# Side-chain preferences at a nanobody interface with a DUF1805 protein

A lone phenylalanine stands out among the leucines and isoleucines that line the strands of this site on a DUF1805 domain-containing protein from Candidatus Altarchaeota. The binder is a 116-residue nanobody.

Target sequence: MEISKIGNSLGIKIDVGNANLLLIKADKGFIMCGYLDVETAEKLNDAACIVRGVKNFDDMLNAKIVKTTTKAKELGIKDGMSGKDALEILEK

Starting nanobody: QLQLVESGGGLVQAGGSLRLSCTASGSTLIMGWFRQGPGKEREFVAVILVFNGATYYVDSVKGRFTISRDNAKNTLYLQMNSLKSEDTAVYYCAAVTADENYREYWGKGTRVTVSS

Co-folded model of the target and the binder:
Amino acid sequence: MEISKIGNSLGIKIDVGNANLLLIKADKGFIMCGYLDVETAEKLNDAACIVRGVKNFDDMLNAKIVKTTTKAKELGIKDGMSGKDALEILEK
Amino acid sequence: QLQLVESGGGLVQAGGSLRLSCTASGSTLIMGWFRQGPGKEREFVAVILVFNGATYYVDSVKGRFTISRDNAKNTLYLQMNSLKSEDTAVYYCAAVTADENYREYWGKGTRVTVSS
Repeated sequence: MEISKIGNSLGIKIDVGNANLLLIKADKGFIMCGYLDVETAEKLNDAACIVRGVKNFDDMLNAKIVKTTTKAKELGIKDGMSGKDALEILEK
Repeated sequence: QLQLVESGGGLVQAGGSLRLSCTASGSTLIMGWFRQGPGKEREFVAVILVFNGATYYVDSVKGRFTISRDNAKNTLYLQMNSLKSEDTAVYYCAAVTADENYREYWGKGTRVTVSS
């Protein structure tokens, strides 16, 4: 398990054998890789965003958001936004 | 400092069940289980994202192991069913704190032995 500070947020990376579980948890919500289920985040009323095809935290920040929860949209996060721009919104 | 105390390990026959517990002394964002088998490196087993309840498992335990948490007791569980000899390991509780500099903490481990 790898823990990193990403801006003012927490980055978590877990090597699960054939992939990496990747998450960036900010004050208002989080960015997650496609291994994490956005439907669960939606049911829990979390501000969550999905990126795909990422191997590390830098990839996550450069990737495009491919799916968002209702709470994330209310904060102004949209599909196609960069992970970096989404994180800036989640850190406010 | 966050403290993690595991319990519930023991000797069990193949096909049997065990439930591991881990009590945390403070608030956590993420909790999980890792294991180290004889002559092997420590490997991921399961994780729960405390802040939203989402869970993830290594493929080899899917359908057999269930991670859960009792928020009131600040206790993490691992229900292990249909145990196999390859599940023999020391099982470690791990957590990332909510209230500190996002540090990871590890328990001392609890031994699980699955006999054939």

All structures are predicted, and each binding outcome is computed from them rather than measured. Numbering is sequential along each chain and follows no antibody scheme. Every mutant is made from the best nanobody so far, called the parent, and compared with it.

## The target's N-terminal segment and hydrophobic face

For I30V/Y102H/E104Q, the prediction is that binding improves. Binder Val30 and His102 keep their predecessors' contacts with target Ile12 and Leu10, respectively. Gln104 still lies against target Met1 and Ile3 and adds a hydrogen bond to the Met1 backbone, while binder Leu49 loses target Leu36. Removing a charge beside two nonpolar side chains may help, although no edit is isolated. This mutant becomes the parent.

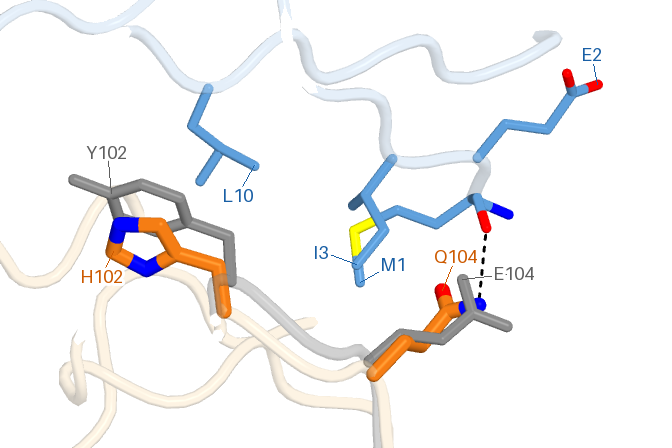
E104Q and Y102H, with old side chains in gray, new ones in orange, and target Met1, Glu2, Ile3 and Leu10 in blue. In every panel, a dashed line is a polar contact in that particular model; the description keeps to bonds found in a majority of the models.

The computed result for Y56R/R103I is weaker binding. Binder Tyr56 rests on target Leu21 and Leu36, whereas arginine meets Leu21 and Tyr35. Position 103 gives up a glancing contact with target Ile3. A charged group may be poorly suited to the leucine patch.

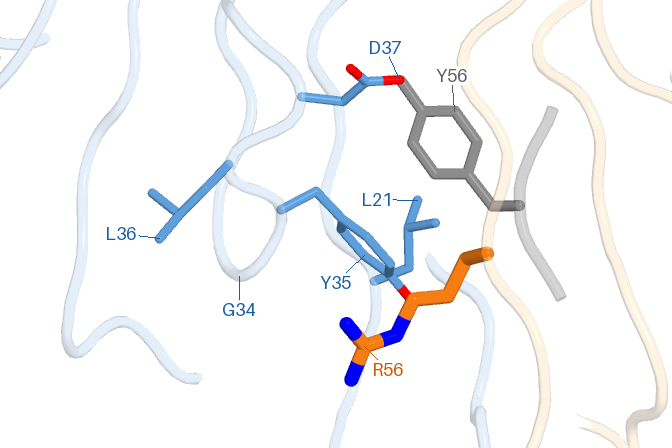
Y56R beside target Leu21, Tyr35 and Leu36.

With N52V/A94R/V96T in place, predicted binding is weaker than the parent's. Binder Asn52 contacts target Leu44 and hydrogen-bonds to Asp46; valine, which cannot form that bond, instead meets target Phe30 and Ala41. Positions 94 and 96 keep their partners. Other contacts rearrange, with gains at target Met1, Ile12 and Leu36, but binder Phe34 and Phe44 both leave target Ile14. The lost hydrogen bond and shifted packing could each contribute.

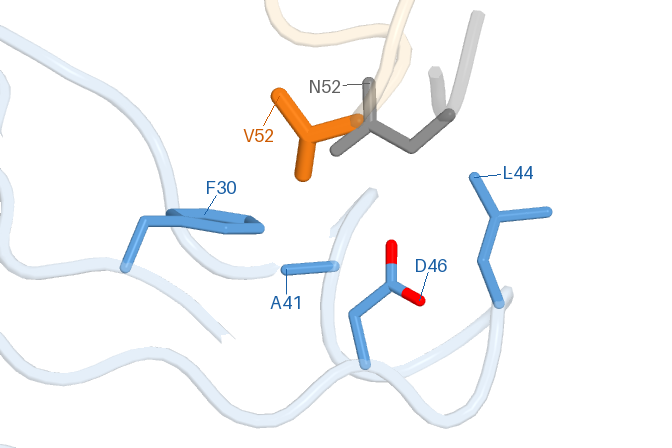
N52V among target Phe30, Ala41, Leu44 and Asp46.

## Binder positions 51 and 56

One would expect F51I/Y56N/A95Y to bind far more weakly than the parent. In the parent, Phe51 lies against target Leu23, Lys25 and Phe30, Tyr56 covers the leucine patch, and Ala95 grazes target Met1. The mutant cannot be placed reliably on the target, so the cost of losing both rings is only an inference.

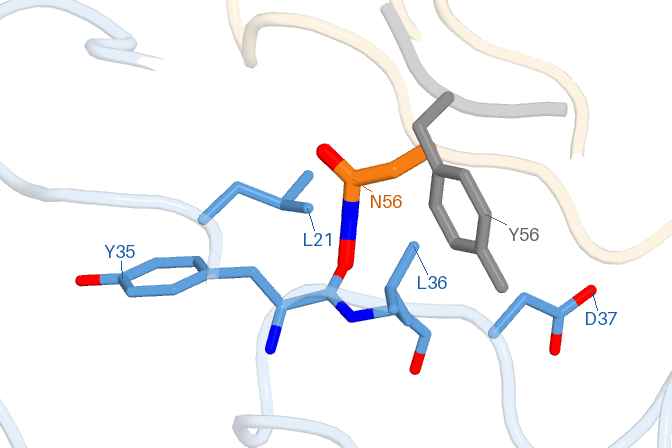
Y56N near target Leu21, Tyr35 and Leu36.

For F51Y/Q104W, modelled binding deteriorates sharply. Tyrosine adds a hydroxyl to the ring facing target Leu23 and Phe30, and bulky tryptophan replaces the glutamine bonded to target Met1. Either could crowd its site, but no dependable complex emerges to distinguish them.

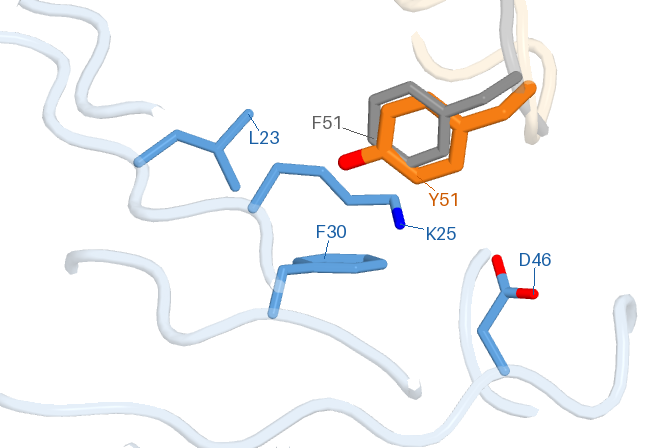
F51Y with target Leu23, Lys25, Phe30 and Asp46.

The calculation for F51L/N52D/Y56L gives much weaker binding and leaves the binder's position uncertain. Two aromatic contact residues become smaller leucines, and an acid replaces the amide bonded to target Asp46. Reduced packing and charge repulsion are both plausible causes.

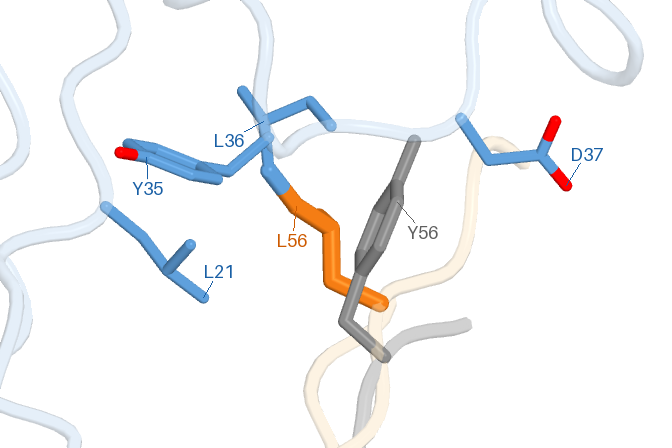
Y56L alongside target Leu21, Tyr35 and Leu36.

With Y56F/V96Y in place, binding is predicted to be far weaker than the parent's. Phe56 retains target Leu21 and Leu36, and Tyr96 retains target Met1 and Ile3, so the direct contacts do not explain the drop. However, binder Phe34 loses target Ile14 and binder Gln104 loses its hydrogen bond, suggesting that the larger residue at 96 may disturb its neighbors.

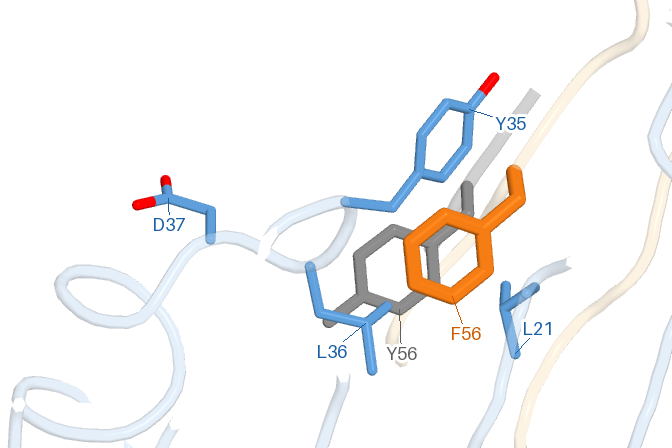
Y56F next to target Leu21, Tyr35 and Leu36.

## The binder loops around target Leu10 and Asp46

One would expect L29V/H102Y to bind more tightly than the parent. Tyr102 reaches target Ser9 as well as Leu10, while position 29 still brushes Leu10 but no longer target Lys25. Binder Val96 gains contact with Leu10, and binder Glu100 forms a backbone hydrogen bond with target Lys5. The larger ring may seat this loop better, though Val29 could contribute. Both edits are carried forward.

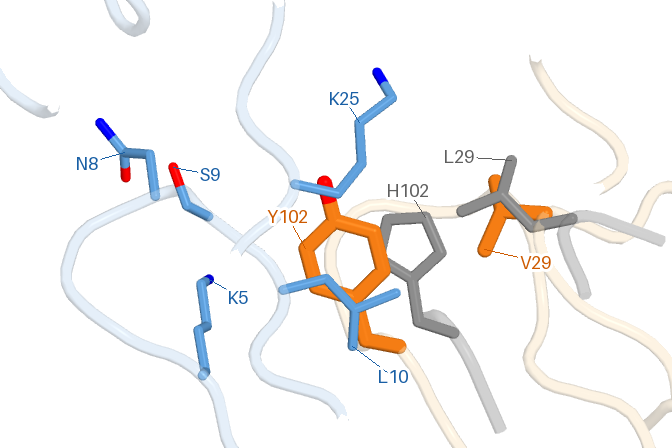
H102Y and L29V with target Lys5, Ser9, Leu10 and Lys25.

For N52R/Y102W, predicted binding deteriorates. Arg52 forms a salt bridge with target Asp46 but gives up Leu44. Trp102 adds target Asn8 to its contacts, yet the bond between binder Glu100 and target Lys5 disappears. The new interactions apparently fail to repay those lost.

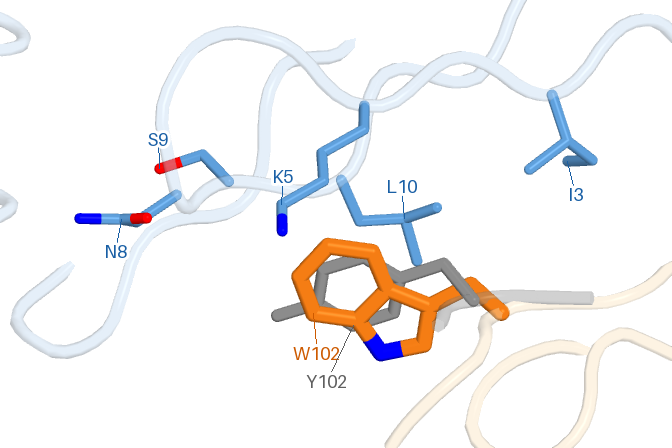
Y102W beside target Lys5, Asn8, Ser9 and Leu10.

The computed outcome for F51M/N52R/Y102V is much weaker binding, with no trustworthy arrangement of the chains. The edits remove the rings facing target Phe30 and Leu10 and replace the partner of target Asp46. Flexible methionine may substitute poorly for a flat ring, but its effect cannot be separated from the others.

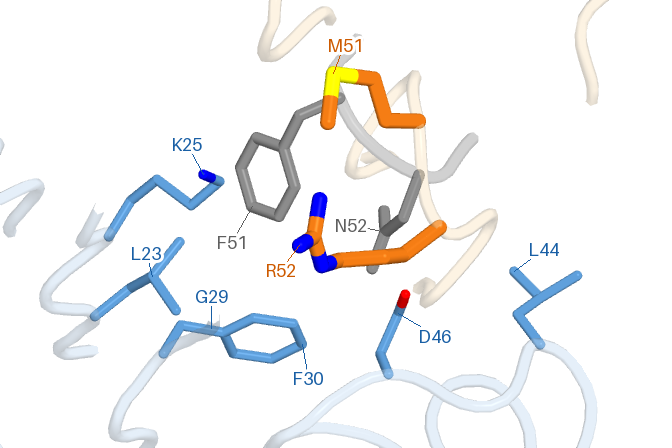
N52R and F51M near target Leu23, Phe30, Leu44 and Asp46.

## The rim and the target's first strand

With T28V/N101D in place, modelled binding is about the same as the parent's. Neither position touches the target consistently before or after, which may explain the tolerance for altered polarity and charge. The parent is retained.

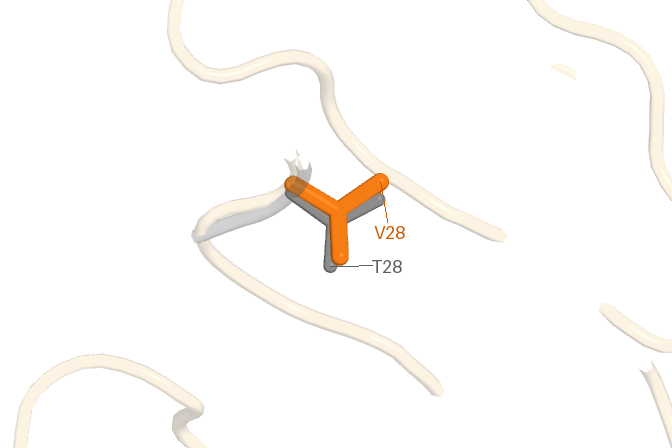
T28V, with no target residue close enough to draw.

One would expect Y56I/Y102V to bind about as tightly as the parent. Ile56 loses target Leu36 and only grazes Leu21. Val102 gives up target Ser9, keeps Leu10, and adds Ile3 and Lys5. A gain at one site may offset a loss at the other, or both edits may be mild. Neither is carried forward.

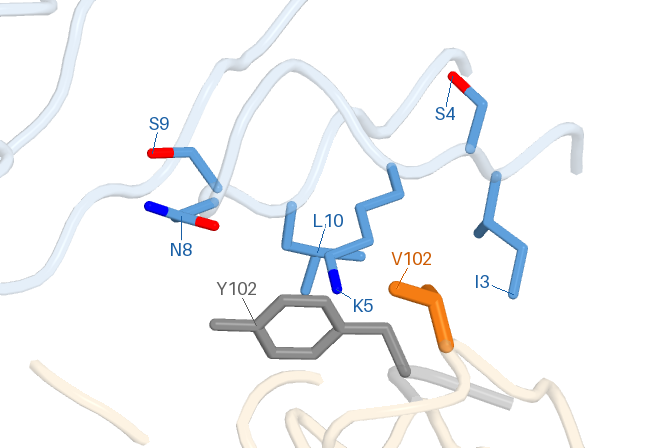
Y102V among target Ile3, Lys5, Ser9 and Leu10.

For T97D/R103K/Q104E, the prediction is that binding deteriorates. Positions 97 and 103 remain without stable contacts. Glu104 still touches target Met1 but loses both the hydrogen bond and target Ile3. Binder Phe34 also leaves Met1, and binder Glu100 loses its bond to target Lys5. A carboxylate at 104 probably suits this nonpolar patch poorly.

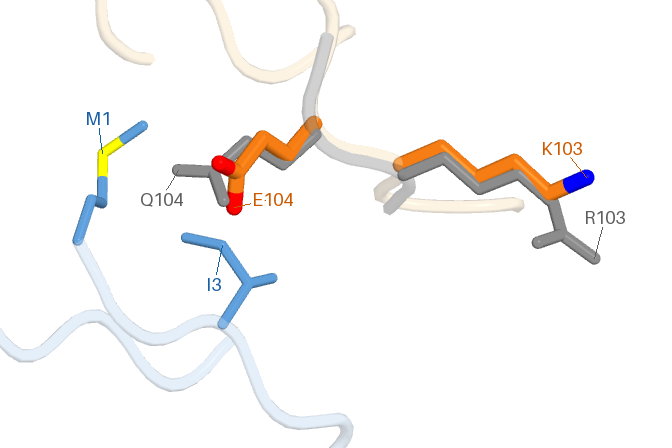
Q104E and R103K beside target Met1 and Ile3.

The calculation for R103E/Q104L gives tighter binding. Leu104 lies against target Met1 and Ile3 without glutamine's hydrogen bond, and Glu103 brushes Ile3, where arginine has no stable contact. A hydrophobic match at 104 may be worth more than the bond, although the charge reversal at 103 could also help. This mutant becomes the parent.

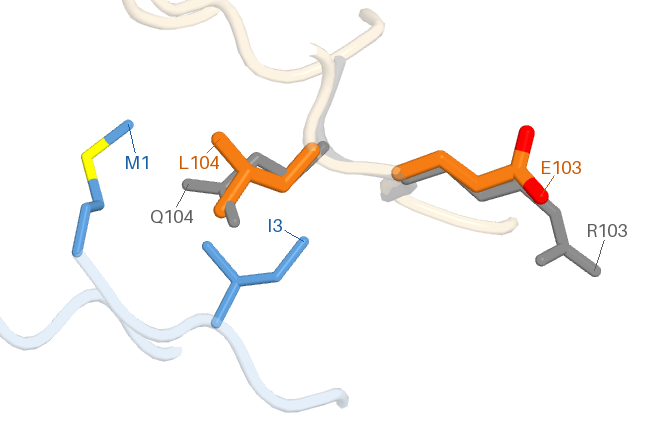
Q104L and R103E beside target Met1 and Ile3.

With V29L/N101D in place, predicted binding is essentially unchanged. Either side chain at 29 only skims target Leu10, and position 101 still has no lasting partner, so there seems little to gain or lose. The parent stays.

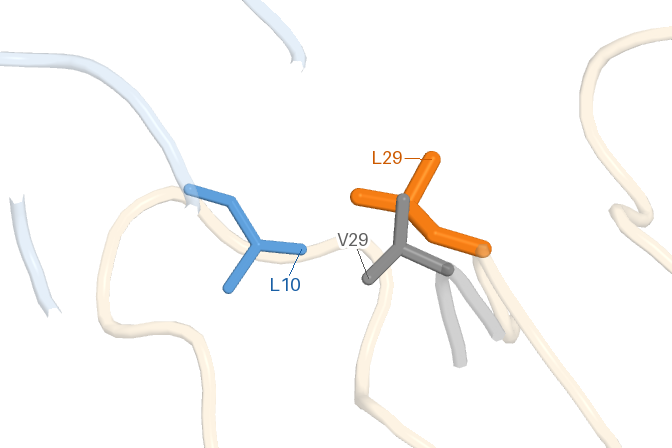
V29L near target Leu10.

## The surface around target Phe30

One would expect F51M/A54K to bind far more weakly than the parent. The ring against target Leu23, Lys25 and Phe30 is removed, and a long, charged lysine replaces an alanine that lightly touches target Thr40 and Leu44. The modelled complex is too uncertain to show which change matters more.

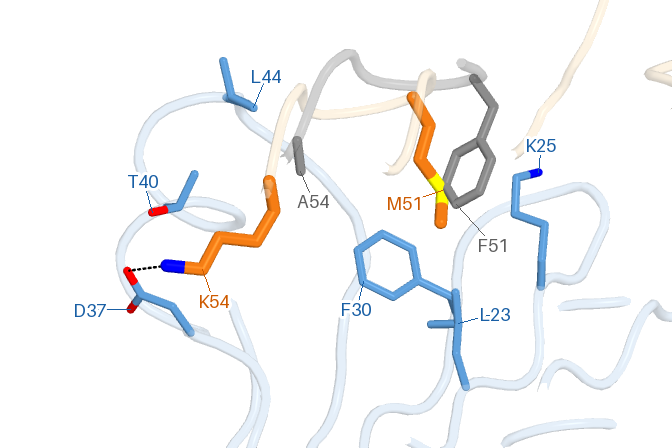
F51M and A54K with target Leu23, Lys25, Phe30, Thr40 and Leu44.

For F51L/Y102D, computed binding deteriorates greatly. Leu51 keeps target Phe30 but loses Leu23 and Lys25, while Asp102 keeps only target Leu10. Contacts appear at target Tyr35, Leu36 and Ala41, but binder Asn52, Val96 and Glu100 lose their links to target Leu44, Leu10 and Lys5, respectively. Leucine seems too small to span its patch, and aspartate may be unwelcome beside Leu10.

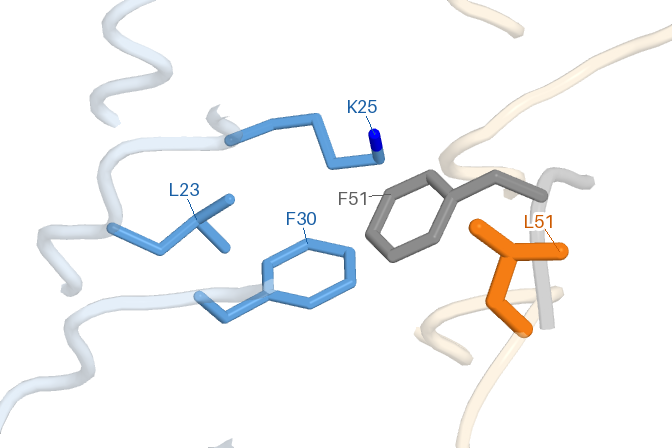
F51L facing target Leu23, Lys25 and Phe30.

## The interface as a whole

The best design is the R103E/Q104L mutant, which differs from the start by L29V/I30V/R103E/E104L. It is predicted to bind far better than the start, and its interface is modelled with moderate confidence.

Final nanobody: QLQLVESGGGLVQAGGSLRLSCTASGSTVVMGWFRQGPGKEREFVAVILVFNGATYYVDSVKGRFTISRDNAKNTLYLQMNSLKSEDTAVYYCAAVTADENYELYWGKGTRVTVSS

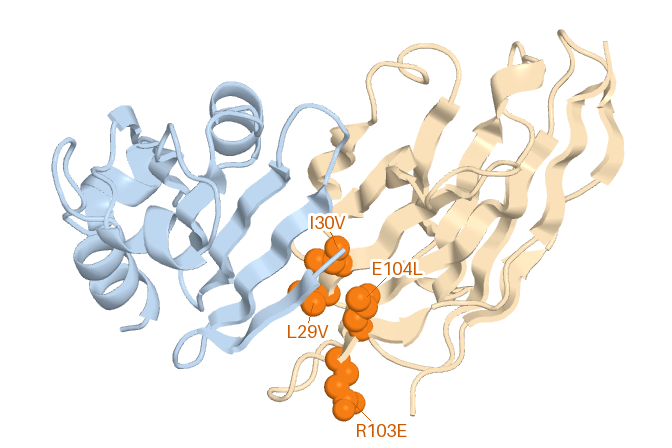
The final complex, with the target pale blue, the binder pale orange, and side chains that differ from the start as orange spheres.

The predictions favor a largely hydrophobic binder surface with a few well-placed hydrogen bonds. They favor phenylalanine at 51, spanning target Leu23, Lys25 and Phe30: every mutant replacing it fares far worse, though each carries other edits. Beside it, the small, neutral Asn52 is the preferred partner for target Asp46. Binder Val30, Phe34, Phe44 and Val47 provide nonpolar cover for target Ile12, Ile14 and Val16.

Near the target's N-terminus, the models prefer a compact valine at binder position 96 and an uncharged residue at 104, with leucine doing best alongside Glu103. Tyrosines serve well at 56 and 102, although isoleucine and valine together do about equally well. The predictions argue against acid at 104, extra bulk at 96, charge at 52 or 56, and above all the replacement of Phe51.